The target is the HTH-type transcriptional regulator PuuR from Escherichia coli.

Target sequence: MSDEGLAPGKRLSEIRQQQGLSQRRAAELSGLTHSAISTIEQDKVSPAISTLQKLLKVYGLSLSEFFSEPEKPDEPQVVINQDDLIEMGSQGVSMKLVHNGNPNRTLAMIFETYQPGTTTGERIKHQGEEIGTVLEGEIVLTINGQDYHLVAGQSYAINTGIPHSFSNTSAGICRIISAHTPTTF

Starting nanobody, numbered sequentially along the chain: QVQLVESGGGLVQPGGSLRLSCVASGFNPDTYPVLAMGWFRQAPGKEREGLSLINFLRGGKTSYSDSVKGRFTISRDNAKNTVYLQMNSLKPEDTAVYYCVALLRYGTTPNRYWGQGTQVTVSS

A model of the two together, with the target as the first chain:
């Protein structure tokens, strides 16, 4: 979404005003010029990602927070549809996060899809737990160098503070649903 | 750098056979052991499709896509990091560039490596 913020200037102006900042003060804090802020807020230019990040840092927002629907209710969603899932994976490993909009959530659930011959690579997290179930296909779970082969219908429970990886060594797709705590997403 | 060298491609008549081979090298197997090797193919205008993989764990479990099951056989040399694809009962639709793939257990990005491909053409 290069400009899914169809007119991001209006939203940037609203956020600035909600924080009580003049364009001049926002320029001073962000390291941009007053004219650059004015031009961006009027949607006369599309700012570079780096420029937008400088400005959003002053407002205490991330890029993802800024591009979320600004009119969405603060209340958490109860029903989370496929369109609401947040893709975090790459390189043949899809990881779609279930997120209900609550910044204080303690659980994360992920729909994982592994194309043939793919791997997460080795991962280590701070002390935490992950459980999951293979819904389709097969996966090799490696924990501290020890391999476990799981097929559809089998589940796992691991301490994520120990080096681990998931690898699809088969010619078919593998699908896993997993839950994680604490949240790091 | 990791290198995969394929061989054995060529022109063959329908119903014929070919045997592809692939040797993987250029890595430290003690630090980054090969987890699996296998074969993908790409026909003109189509996406790259997984055909068969063999993992290097517990006796080398094999896996096949439905499109080749029963006709293609993957195997490995008892010497590490070499795999073969025996292709029997070849059909014109098997015409494609065949790529060897190696998946390393751990390592830097990327940890999936491809060969340069070998052409297989099945025609009268």
């Amino acid at each position: 979404m290069s400009d899914e913020g169809l007119a991001p200037g209006k939203r940037l102006s609203e956020i600035r005003q909600q924080q009580g900042l003049s364009q001049r003060r926002a320029a001073e804090l962000s390291g941009l010029t007053h004219s650059a802020i004015s031009t961006i807020e009027q949607d006369k230019v599309s700012p570079a990602i780096s420029t937008l990040q400088k400005l959003l840092k002053v407002y205490g927002l991330s890029l993802s927070e800024f591009f979320s629907e600004p009119e969405k209710p603060d209340e958490p969603q109860v029903v989370i549809n496929q369109d609401d899932l947040i893709e975090m994976g790459s390189q043949g490993v899809s990881m779609k996060l279930v997120h209900n909009g609550n910044p204080n959530r303690t659980l994360a659930m992920i729909f994982e899809t592994y194309q043939p011959g793919t791997t997460t690579g080795e991962r280590i997290k701070h002390q935490g737990e992950e459980i999951g179930t293979v819904l389709e296909g097969e996966i090799v779970l490696t924990i501290n160098g020890q391999d476990y082969h799981l097929v559809a219908g089998q589940s796992y429970a691991i301490n994520t503070g120990i080096p681990h990886s998931f690898s699809n060594t088969s010619a078919g797709i593998c699908r896993i649903i997993s839950a994680h705590t604490p949240t790091t997403f | 750098q990791v290198q995969l060298v394929e061989s054995g491609g060529g022109l063959v008549q329908p119903g014929g056979s070919l045997r592809l081979s692939c040797v993987a090298s250029g890595f430290n197997p003690d630090t980054y052991p090969v987890l699996a090797m296998g074969w993908f193919r790409q026909a003109p205008g189509k996406e790259r499709e997984g055909l068969s993989l063999i993992n290097f764990l517990r006796g080398g479990k094999t896996s096949y896509s439905d499109s080749v099951k029963g006709r293609f056989t993957i195997s490995r040399d008892n010497a590490k990091n070499t795999v073969y694809l025996q292709m029997n009962s070849l059909k014109p639709e098997d015409t494609a560039v065949y790529y060897c793939v190696a998946l390393l257990r751990y390592g830097t990005t990327p940890n999936r490596y491809w060969g340069q491909g070998t052409q297989v053409t099945v025609s009268s």

All structures and effects on binding described here are computed predictions, not measurements.

Trial 1 mutates binder Arg58 to Asp and Pro110 to Val. Owing to these mutations, the complex is predicted to strengthen greatly. Neither original residue holds a steady contact, whereas Asp58, in CDR2, hydrogen-bonds to target His149 and Val110, in CDR3, rests against target Thr119. Binder Asn55 also gains a hydrogen bond to target His149. Both loops seem better anchored, although their contributions cannot be separated. This variant becomes the template, the design on which further mutations are made.

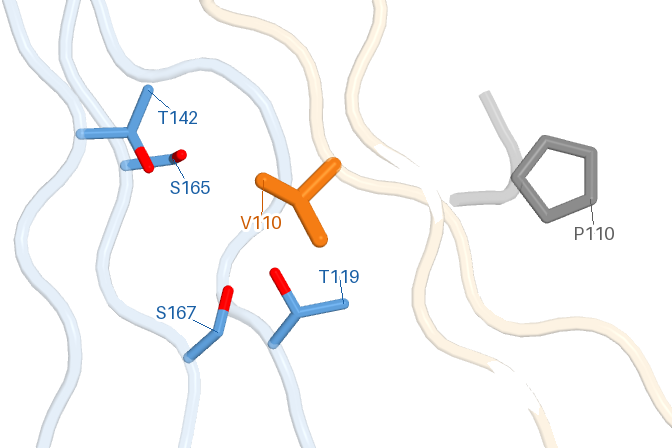
Pro110 to Val near target Thr119 and Ser165, with the earlier binder overlaid on the new pose, the old side chain gray, the new one orange and target residues blue. Each close-up shows one of several predicted models, with close polar atoms joined by dashes; some don't hold up in repeat predictions, and the text doesn't count them.

Trial 2 mutates Leu57 to Tyr in CDR2 and Thr108 to Asn in CDR3. The predicted interaction keeps about the strength of the template. Tyr57 stays on target Val140 but exchanges Asp147 for His149 and Thr169. Asn108 trades packing against target Thr142 and His164 for hydrogen bonds to the Asn144 and Gly145 backbone. Losses elsewhere may offset the new bonds, and neither mutation is kept.

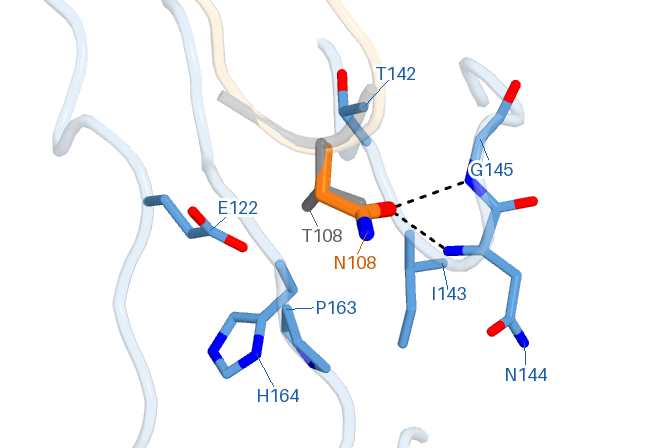
Thr108 to Asn beside target Thr142, Asn144, Gly145 and Pro163.

Trial 3 mutates Thr109 to Val and Arg112 to Thr, both in CDR3. The modeled complex suggests essentially unchanged binding. Val109 lacks the hydroxyl that bonds to target Glu122 but still lies against that residue, and Thr112 preserves the hydrogen bond to the target Gly117 backbone. Neither the hydroxyl at 109 nor the charge at 112 appears essential. The template stands.

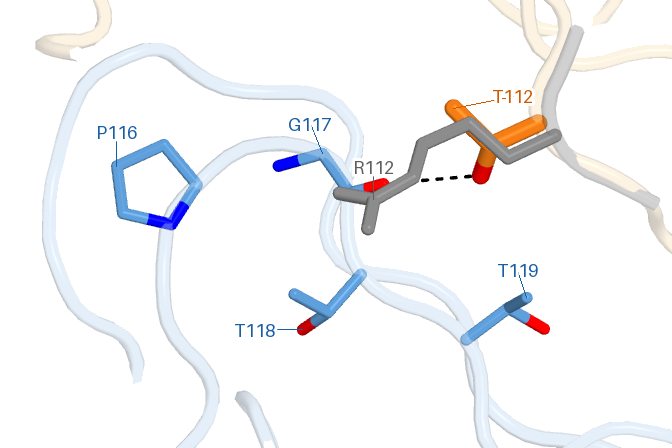
Arg112 to Thr beside target Pro116 through Thr119.

Trial 4 mutates Leu35 to Ile in CDR1 and Asn55 to Tyr in CDR2. Predicted binding strength is far lower than for the template. Leu35 had touched target Asp147, and Asn55 had hydrogen-bonded to target His149 and Thr169, but the variant cannot be placed reliably. An aromatic ring may not fit where the small amide sits, though Ile35 could also be responsible. Both mutations are dropped.

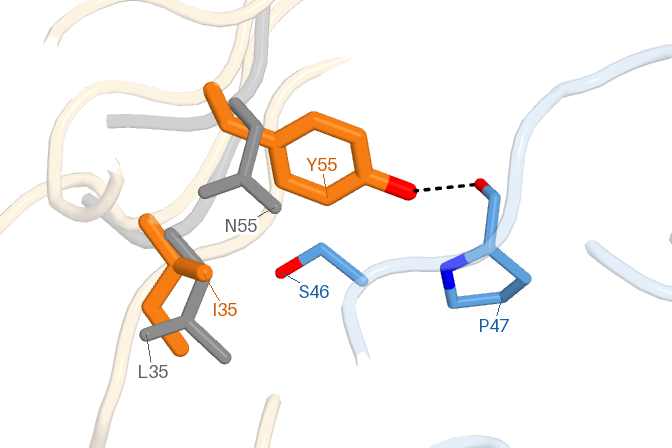
Asn55 to Tyr and Leu35 to Ile, with the earlier binder overlaid on the new pose and target Ser46 and Pro47 drawn.

Trial 5 mutates Leu53 to Pro in CDR2 and Thr109 to Lys in CDR3. The pair amounts to a large predicted loss for binding. In the template, Leu53 covers target Thr169, Ser170 and Ala171, and Thr109 bonds to target Glu122. The variant docks differently, with Pro53 against target Thr184 and Phe185 and Lys109 salt-bridged to target Glu65 and Asp84. Proline may distort the start of CDR2, but its effect is not isolated. The template is retained.

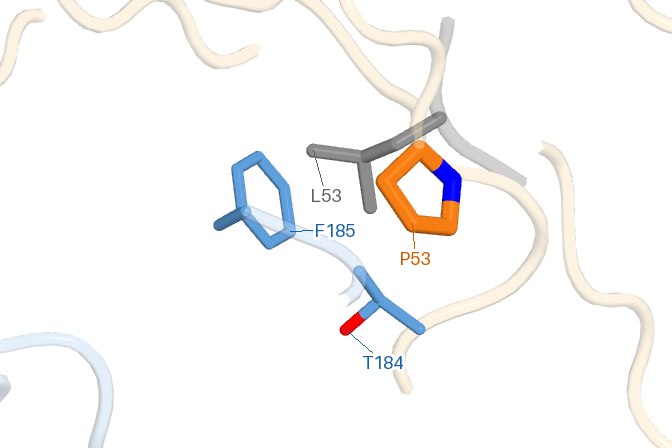
Leu53 to Pro near target Thr184 and Phe185, with the earlier binder overlaid on the new pose.

Trial 6 mutates Asp58 to Phe and Arg112 to Lys. With these changes, the binder is expected to bind less readily. Lys112 reproduces the arginine's contacts with target Gly117. Phe58 spreads over target Val140, Asp147 and His149, but the hydrogen bonds to His149 from binder positions 58 and 55 disappear. The ring may disturb its neighbors more than its packing repays. Neither mutation is carried forward.

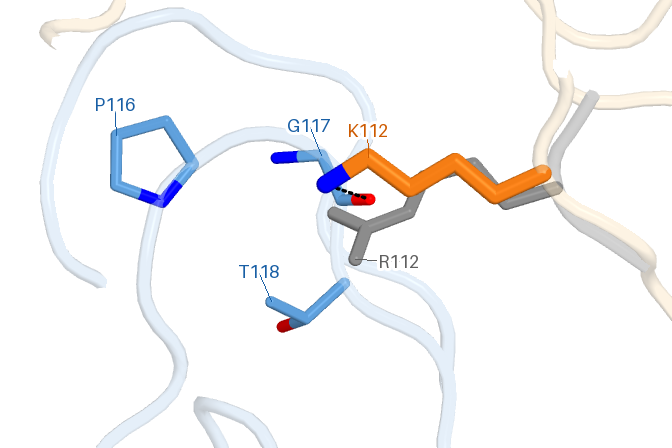
Arg112 to Lys beside target Pro116, Gly117 and Thr118.

Trial 7 mutates Lys61 to Arg in CDR2 and Thr108 to Ser in CDR3. As a result, the modeled complex strengthens slightly. In this model, Arg61 leans on target His149 in place of the lysine's salt bridge to target Glu138. Ser108 gives up packing against target Thr142 and His164 and hydrogen-bonds to the backbone of Asn144, Gly145 and Pro163. Losing the methyl group may let the hydroxyl settle between these target loops. The variant becomes the template.

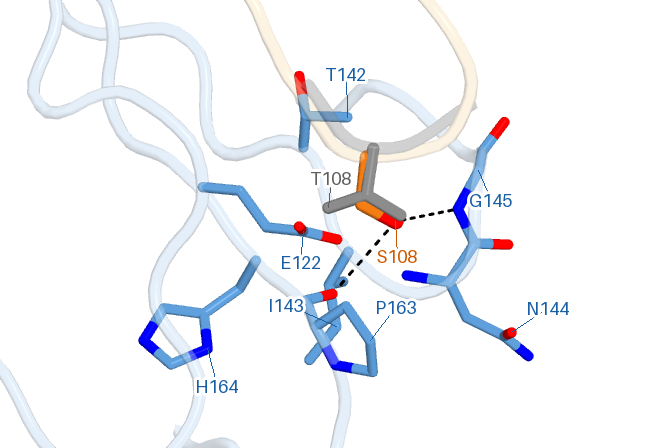
Thr108 to Ser among target Thr142, Asn144, Gly145, Pro163 and His164.

Trial 8 mutates Phe56 to Leu, Asp58 to Arg, Val110 to Pro and Arg112 to Gln. The computed interaction loses much strength against the template. Position 56 has no stable contact either way, and Gln112 still bonds to target Gly117. Arg58 bonds to the target Asp147 backbone instead of His149, while Pro110 only grazes target Thr119. Reversing both mutations of trial 1 plausibly accounts for the loss, and the variant is set aside.

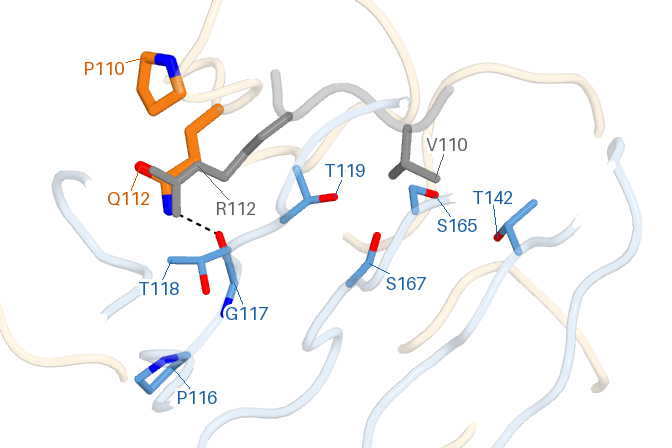
Arg112 to Gln and Val110 to Pro near target Gly117, Thr119 and Ser165.

Trial 9 mutates Asn55 to Asp and Arg61 to Lys. The model suggests slightly looser binding than for the template. Lys61 leaves target His149 and restores the salt bridge to Glu138. Asp55 keeps the hydrogen bond to target Thr169 and adds one to His149, but brings a negative charge close to Glu138. Mild repulsion may cancel the benefit of the added bonds. The template is unchanged.

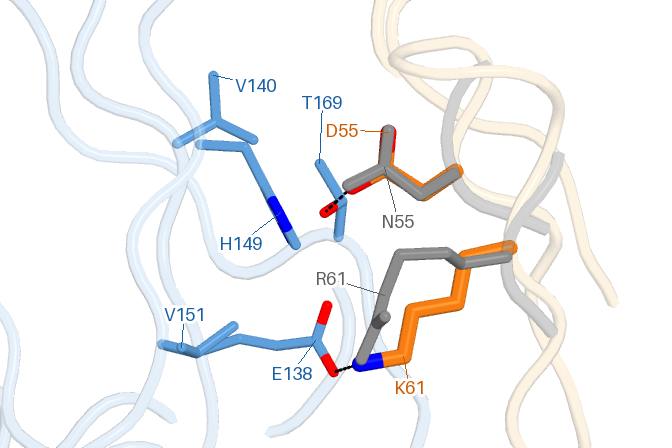
Asn55 to Asp and Arg61 to Lys near target Glu138, His149 and Thr169.

Trial 10 mutates Phe56 to Tyr and Leu57 to Val, both in CDR2. In the prediction, the pair is about neutral for binding. Neither aromatic residue at 56 engages the target consistently, and Val57 meets target Val140 and Asp147 as leucine does, so a shorter aliphatic side chain seems sufficient there. The variant does not replace the template.

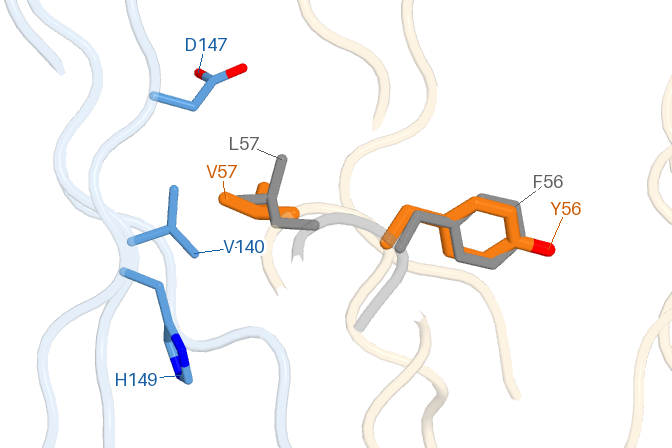
Leu57 to Val and Phe56 to Tyr, with target Val140, Asp147 and His149.

Trial 11 mutates Asp58 to Arg and Tyr106 to Arg. The binder is predicted to bind about as before. Arg58 hydrogen-bonds to target His149 as aspartate does, and CDR3 position 106 has no lasting contact in either form. Tolerance of this charge reversal at 58 hints that position 110 matters more in trials 1 and 8. The template stays.

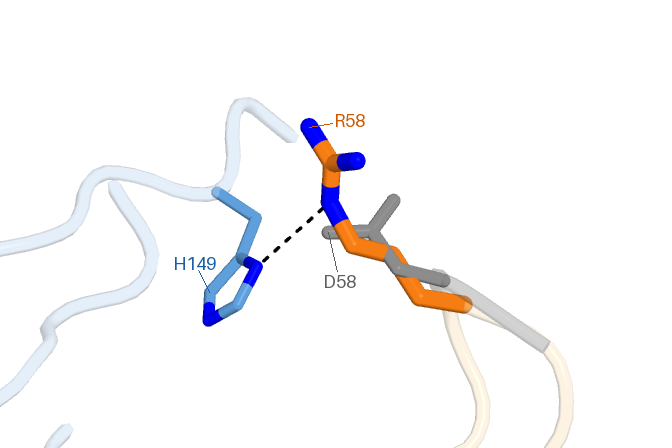
Asp58 to Arg beside target His149.

Trial 12 mutates Asn55 to Ser, Phe56 to Tyr, Leu57 to Val and Tyr106 to Arg. Owing to this set, the predicted complex strengthens slightly. Ser55 retains the hydrogen bond to target Thr169, Val57 remains on target Val140 and Asp147, and positions 56 and 106 still lack steady partners. Binder Val110 gains a contact with target Ser165, but it also does so in trials 9 and 10, so the contacts do not clearly explain the gain. All four mutations enter the template.

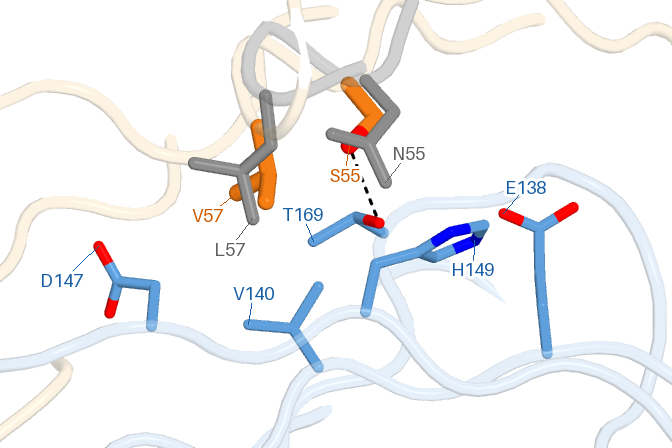
Leu57 to Val and Asn55 to Ser near target Val140, Asp147 and Thr169.

Trial 13 mutates Ser55 to Asn and Asp58 to Arg. The modeled interaction roughly keeps the template's strength. Asn55 adds hydrogen bonds to target Glu138 and His149, and Arg58 bonds to that same histidine, which Asp58 only brushes in this template. Binder Arg61 meanwhile loses its packing there, suggesting that these CDR2 residues compete for one partner. Neither mutation is kept.

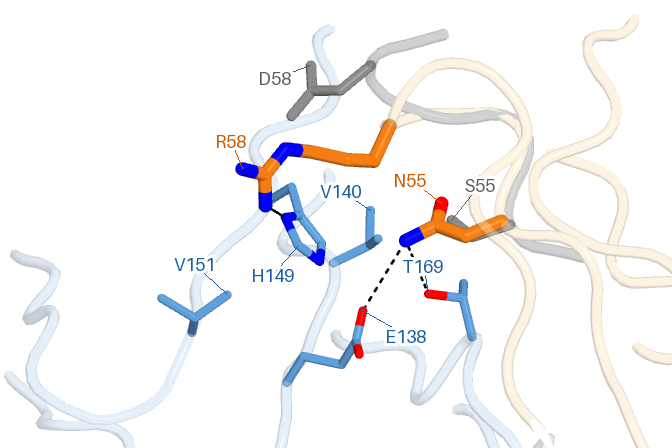
Ser55 to Asn and Asp58 to Arg near target Glu138, His149 and Thr169.

Trial 14 mutates Arg61 to Gln in CDR2 and Arg105 to Thr in CDR3. Modeling suggests much looser binding. In the current template, Arg61 forms a salt bridge with target Glu138 and bonds to His149, while Arg105 pairs with target Asp147 and bonds to the Gly145 backbone. Without them, no dependable docking emerges. Charge pairing probably helps orient the binder, though the share of each arginine is unknown. Both arginines stay.

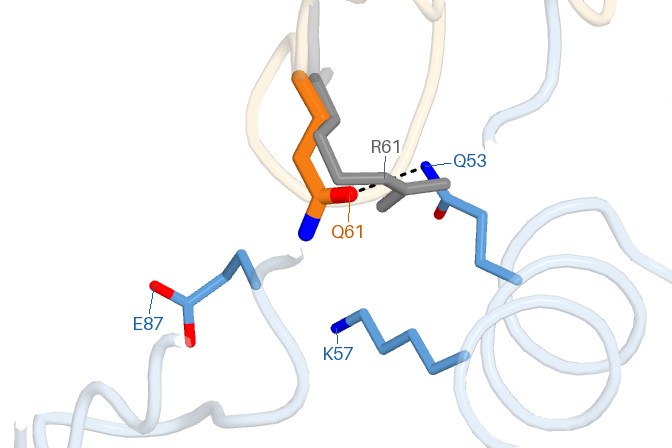
Arg61 to Gln, with the earlier binder overlaid on the new pose and target Gln53, Lys57 and Glu87 drawn.

Trial 15 mutates Ser55 to Tyr and Asp58 to Asn. Computed binding strength is far below that of the template. Ser55 had bonded to target Thr169 and Asp58 had lightly touched target His149, whereas the variant's placement is uncertain. Tyr55 is shared with trial 4, which supports the inference that this site lacks room for a ring. The mutations are discarded.

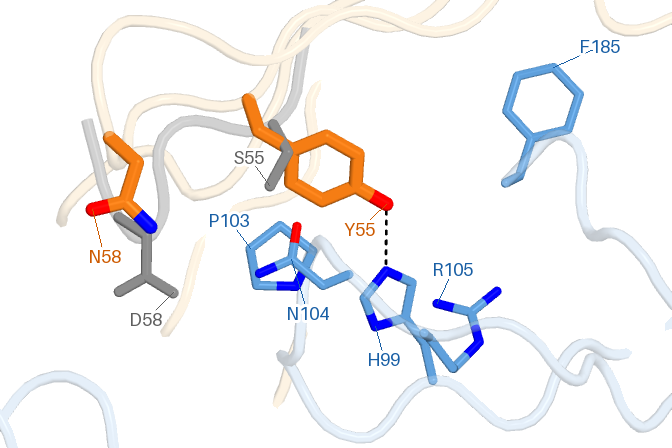
Ser55 to Tyr and Asp58 to Asn, with the earlier binder overlaid on the new pose and target His99, Pro103, Asn104 and Phe185 drawn.

Trial 16 mutates Leu35 to His, Asp58 to Asn, Arg61 to Gln and Ser108 to Phe. Together they represent a large predicted loss for binding. His35 gains a hydrogen bond to target Asp147, and Asn58 bonds to target Glu138 and His149. However, Gln61 holds none of the arginine's contacts, and Phe108 lies against target Asn144 and Pro163 without the serine's hydrogen bonds. These losses probably outweigh the gains, and the template is retained.

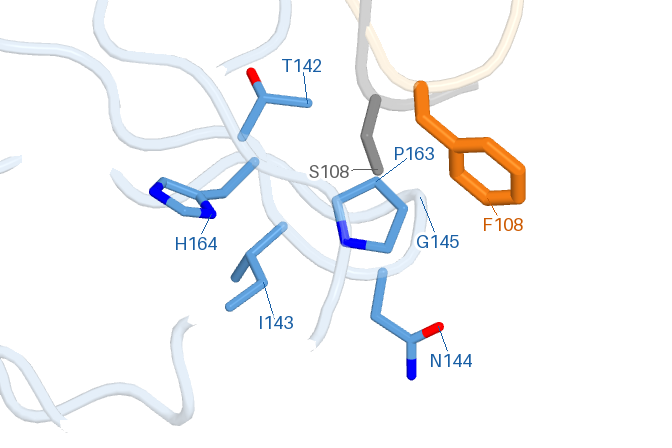
Ser108 to Phe beside target Asn144, Gly145 and Pro163.

Trial 17 mutates Leu35 to His, Ala36 to Tyr, Ser108 to Gln and Val110 to Ser. So modified, the binder is expected to bind far less readily. In the template, Leu35 skims the target, Ala36 in CDR1 sits against target Thr169, Ser108 bonds to the target backbone, and Val110 contacts target Thr119 and Ser165. The variant has no well-defined position. Crowding at 36 or 108 and lost packing at 110 are all possible causes. None of the mutations is kept.

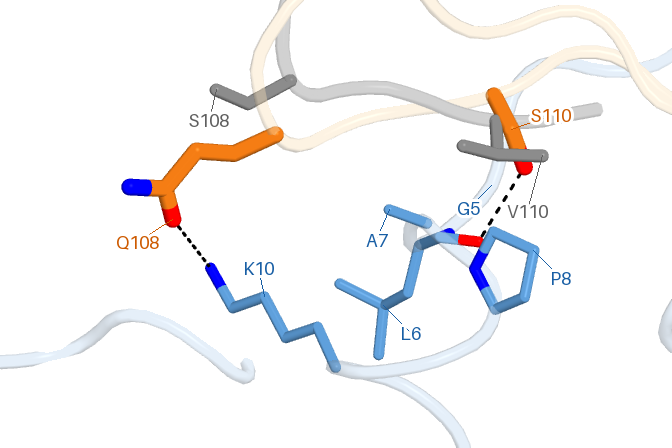
Ser108 to Gln and Val110 to Ser, with the earlier binder overlaid on the new pose and target Gly5 through Pro8 and Lys10 drawn.

Trial 18 mutates Ser55 to Asn and Val110 to His. With this pair, the predicted complex stays about as strong as before. His110 leaves target Thr119 for a broader patch that includes Val140, Ser165 and Phe166, and it hydrogen-bonds to target Thr142 and Ser167. Asn55 again adds bonds to target Glu138 and His149. The cost of burying polar groups may absorb the benefit of these contacts. The template stands.

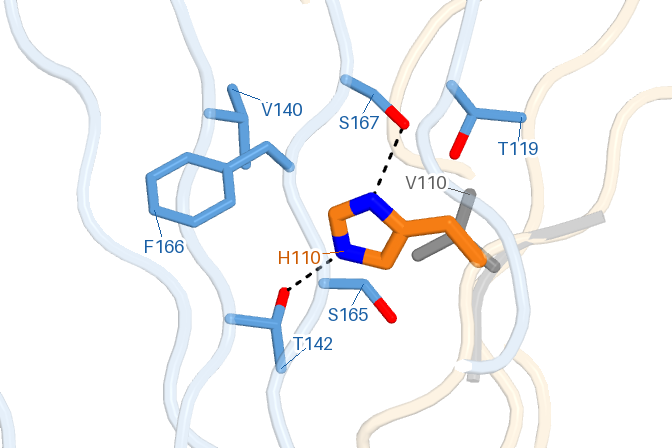
Val110 to His among target Thr119, Val140, Thr142 and Ser165 through Ser167.

Trial 19 mutates Asn28 to Ser, Ser55 to Asp, Asp58 to Leu and Arg61 to Lys. The computed interaction holds about the strength of the template. Position 28, in CDR1, has no steady partner before or after. Leu58 rests on target His149, and Lys61 loses that histidine but keeps the salt bridge to target Glu138. Asp55 again approaches Glu138 while bonding to target His149 and Thr169, so any repulsion appears modest or compensated. The mutations are not adopted.

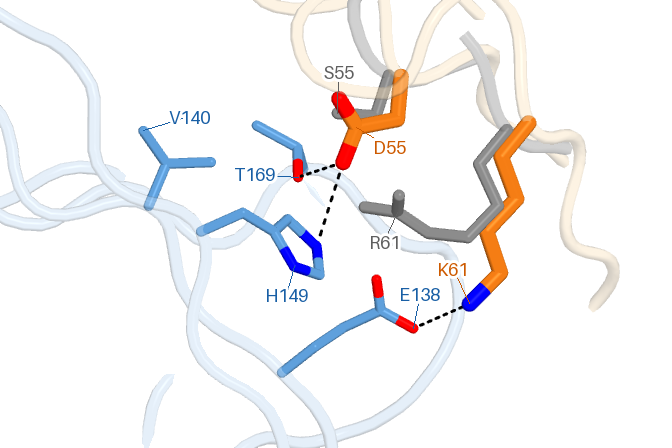
Ser55 to Asp and Arg61 to Lys near target Glu138, His149 and Thr169.

The best design overall is the template from trial 12. It carries Asn55 to Ser, Phe56 to Tyr, Leu57 to Val, Arg58 to Asp, Lys61 to Arg, Tyr106 to Arg, Thr108 to Ser and Pro110 to Val. Its interface is modeled with confidence, and it is predicted to bind far better than the starting nanobody.

Final sequence: QVQLVESGGGLVQPGGSLRLSCVASGFNPDTYPVLAMGWFRQAPGKEREGLSLISYVDGGRTSYSDSVKGRFTISRDNAKNTVYLQMNSLKPEDTAVYYCVALLRRGSTVNRYWGQGTQVTVSS

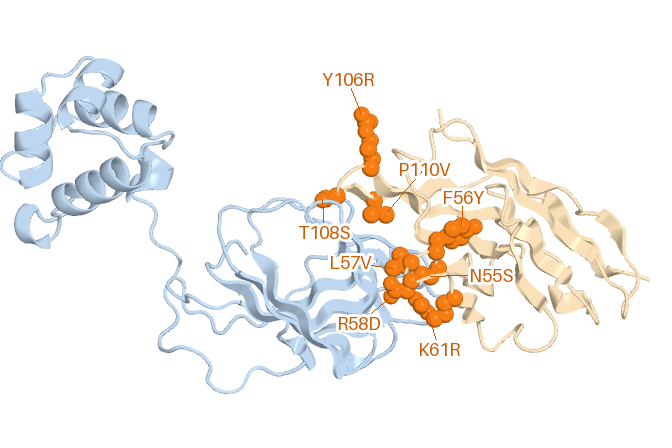
The whole final complex, with the target pale blue, the binder pale orange and side chains that differ from the start as orange spheres.

Against PuuR, the predictions favor a binder that meets target Glu138 and Asp147 with positive side chains, Arg or Lys at 61 and Arg at 105. They also favor compact polar residues at binder positions 55 and 108, the former bonding to target Thr169 and the latter to the target backbone around Asn144, Gly145 and Pro163. At 110, valine against target Thr119 and Ser165 accompanies the largest predicted gain, and histidine is tolerated. Binder Ala36 and Leu53 supply nonpolar packing around target Thr169, as does Val or Leu at 57 against target Val140. Binder positions 28, 56, 58, 106 and 112 appear more permissive, and extra hydrogen bonds do not by themselves ensure better predicted binding.

The predictions disfavor tyrosine at 55 and the removal of both positive charges at 61 and 105. Glutamine at 61, proline at 53 or 110, and large residues at 36 or 108 also seem best avoided, although each is tested only alongside other mutations.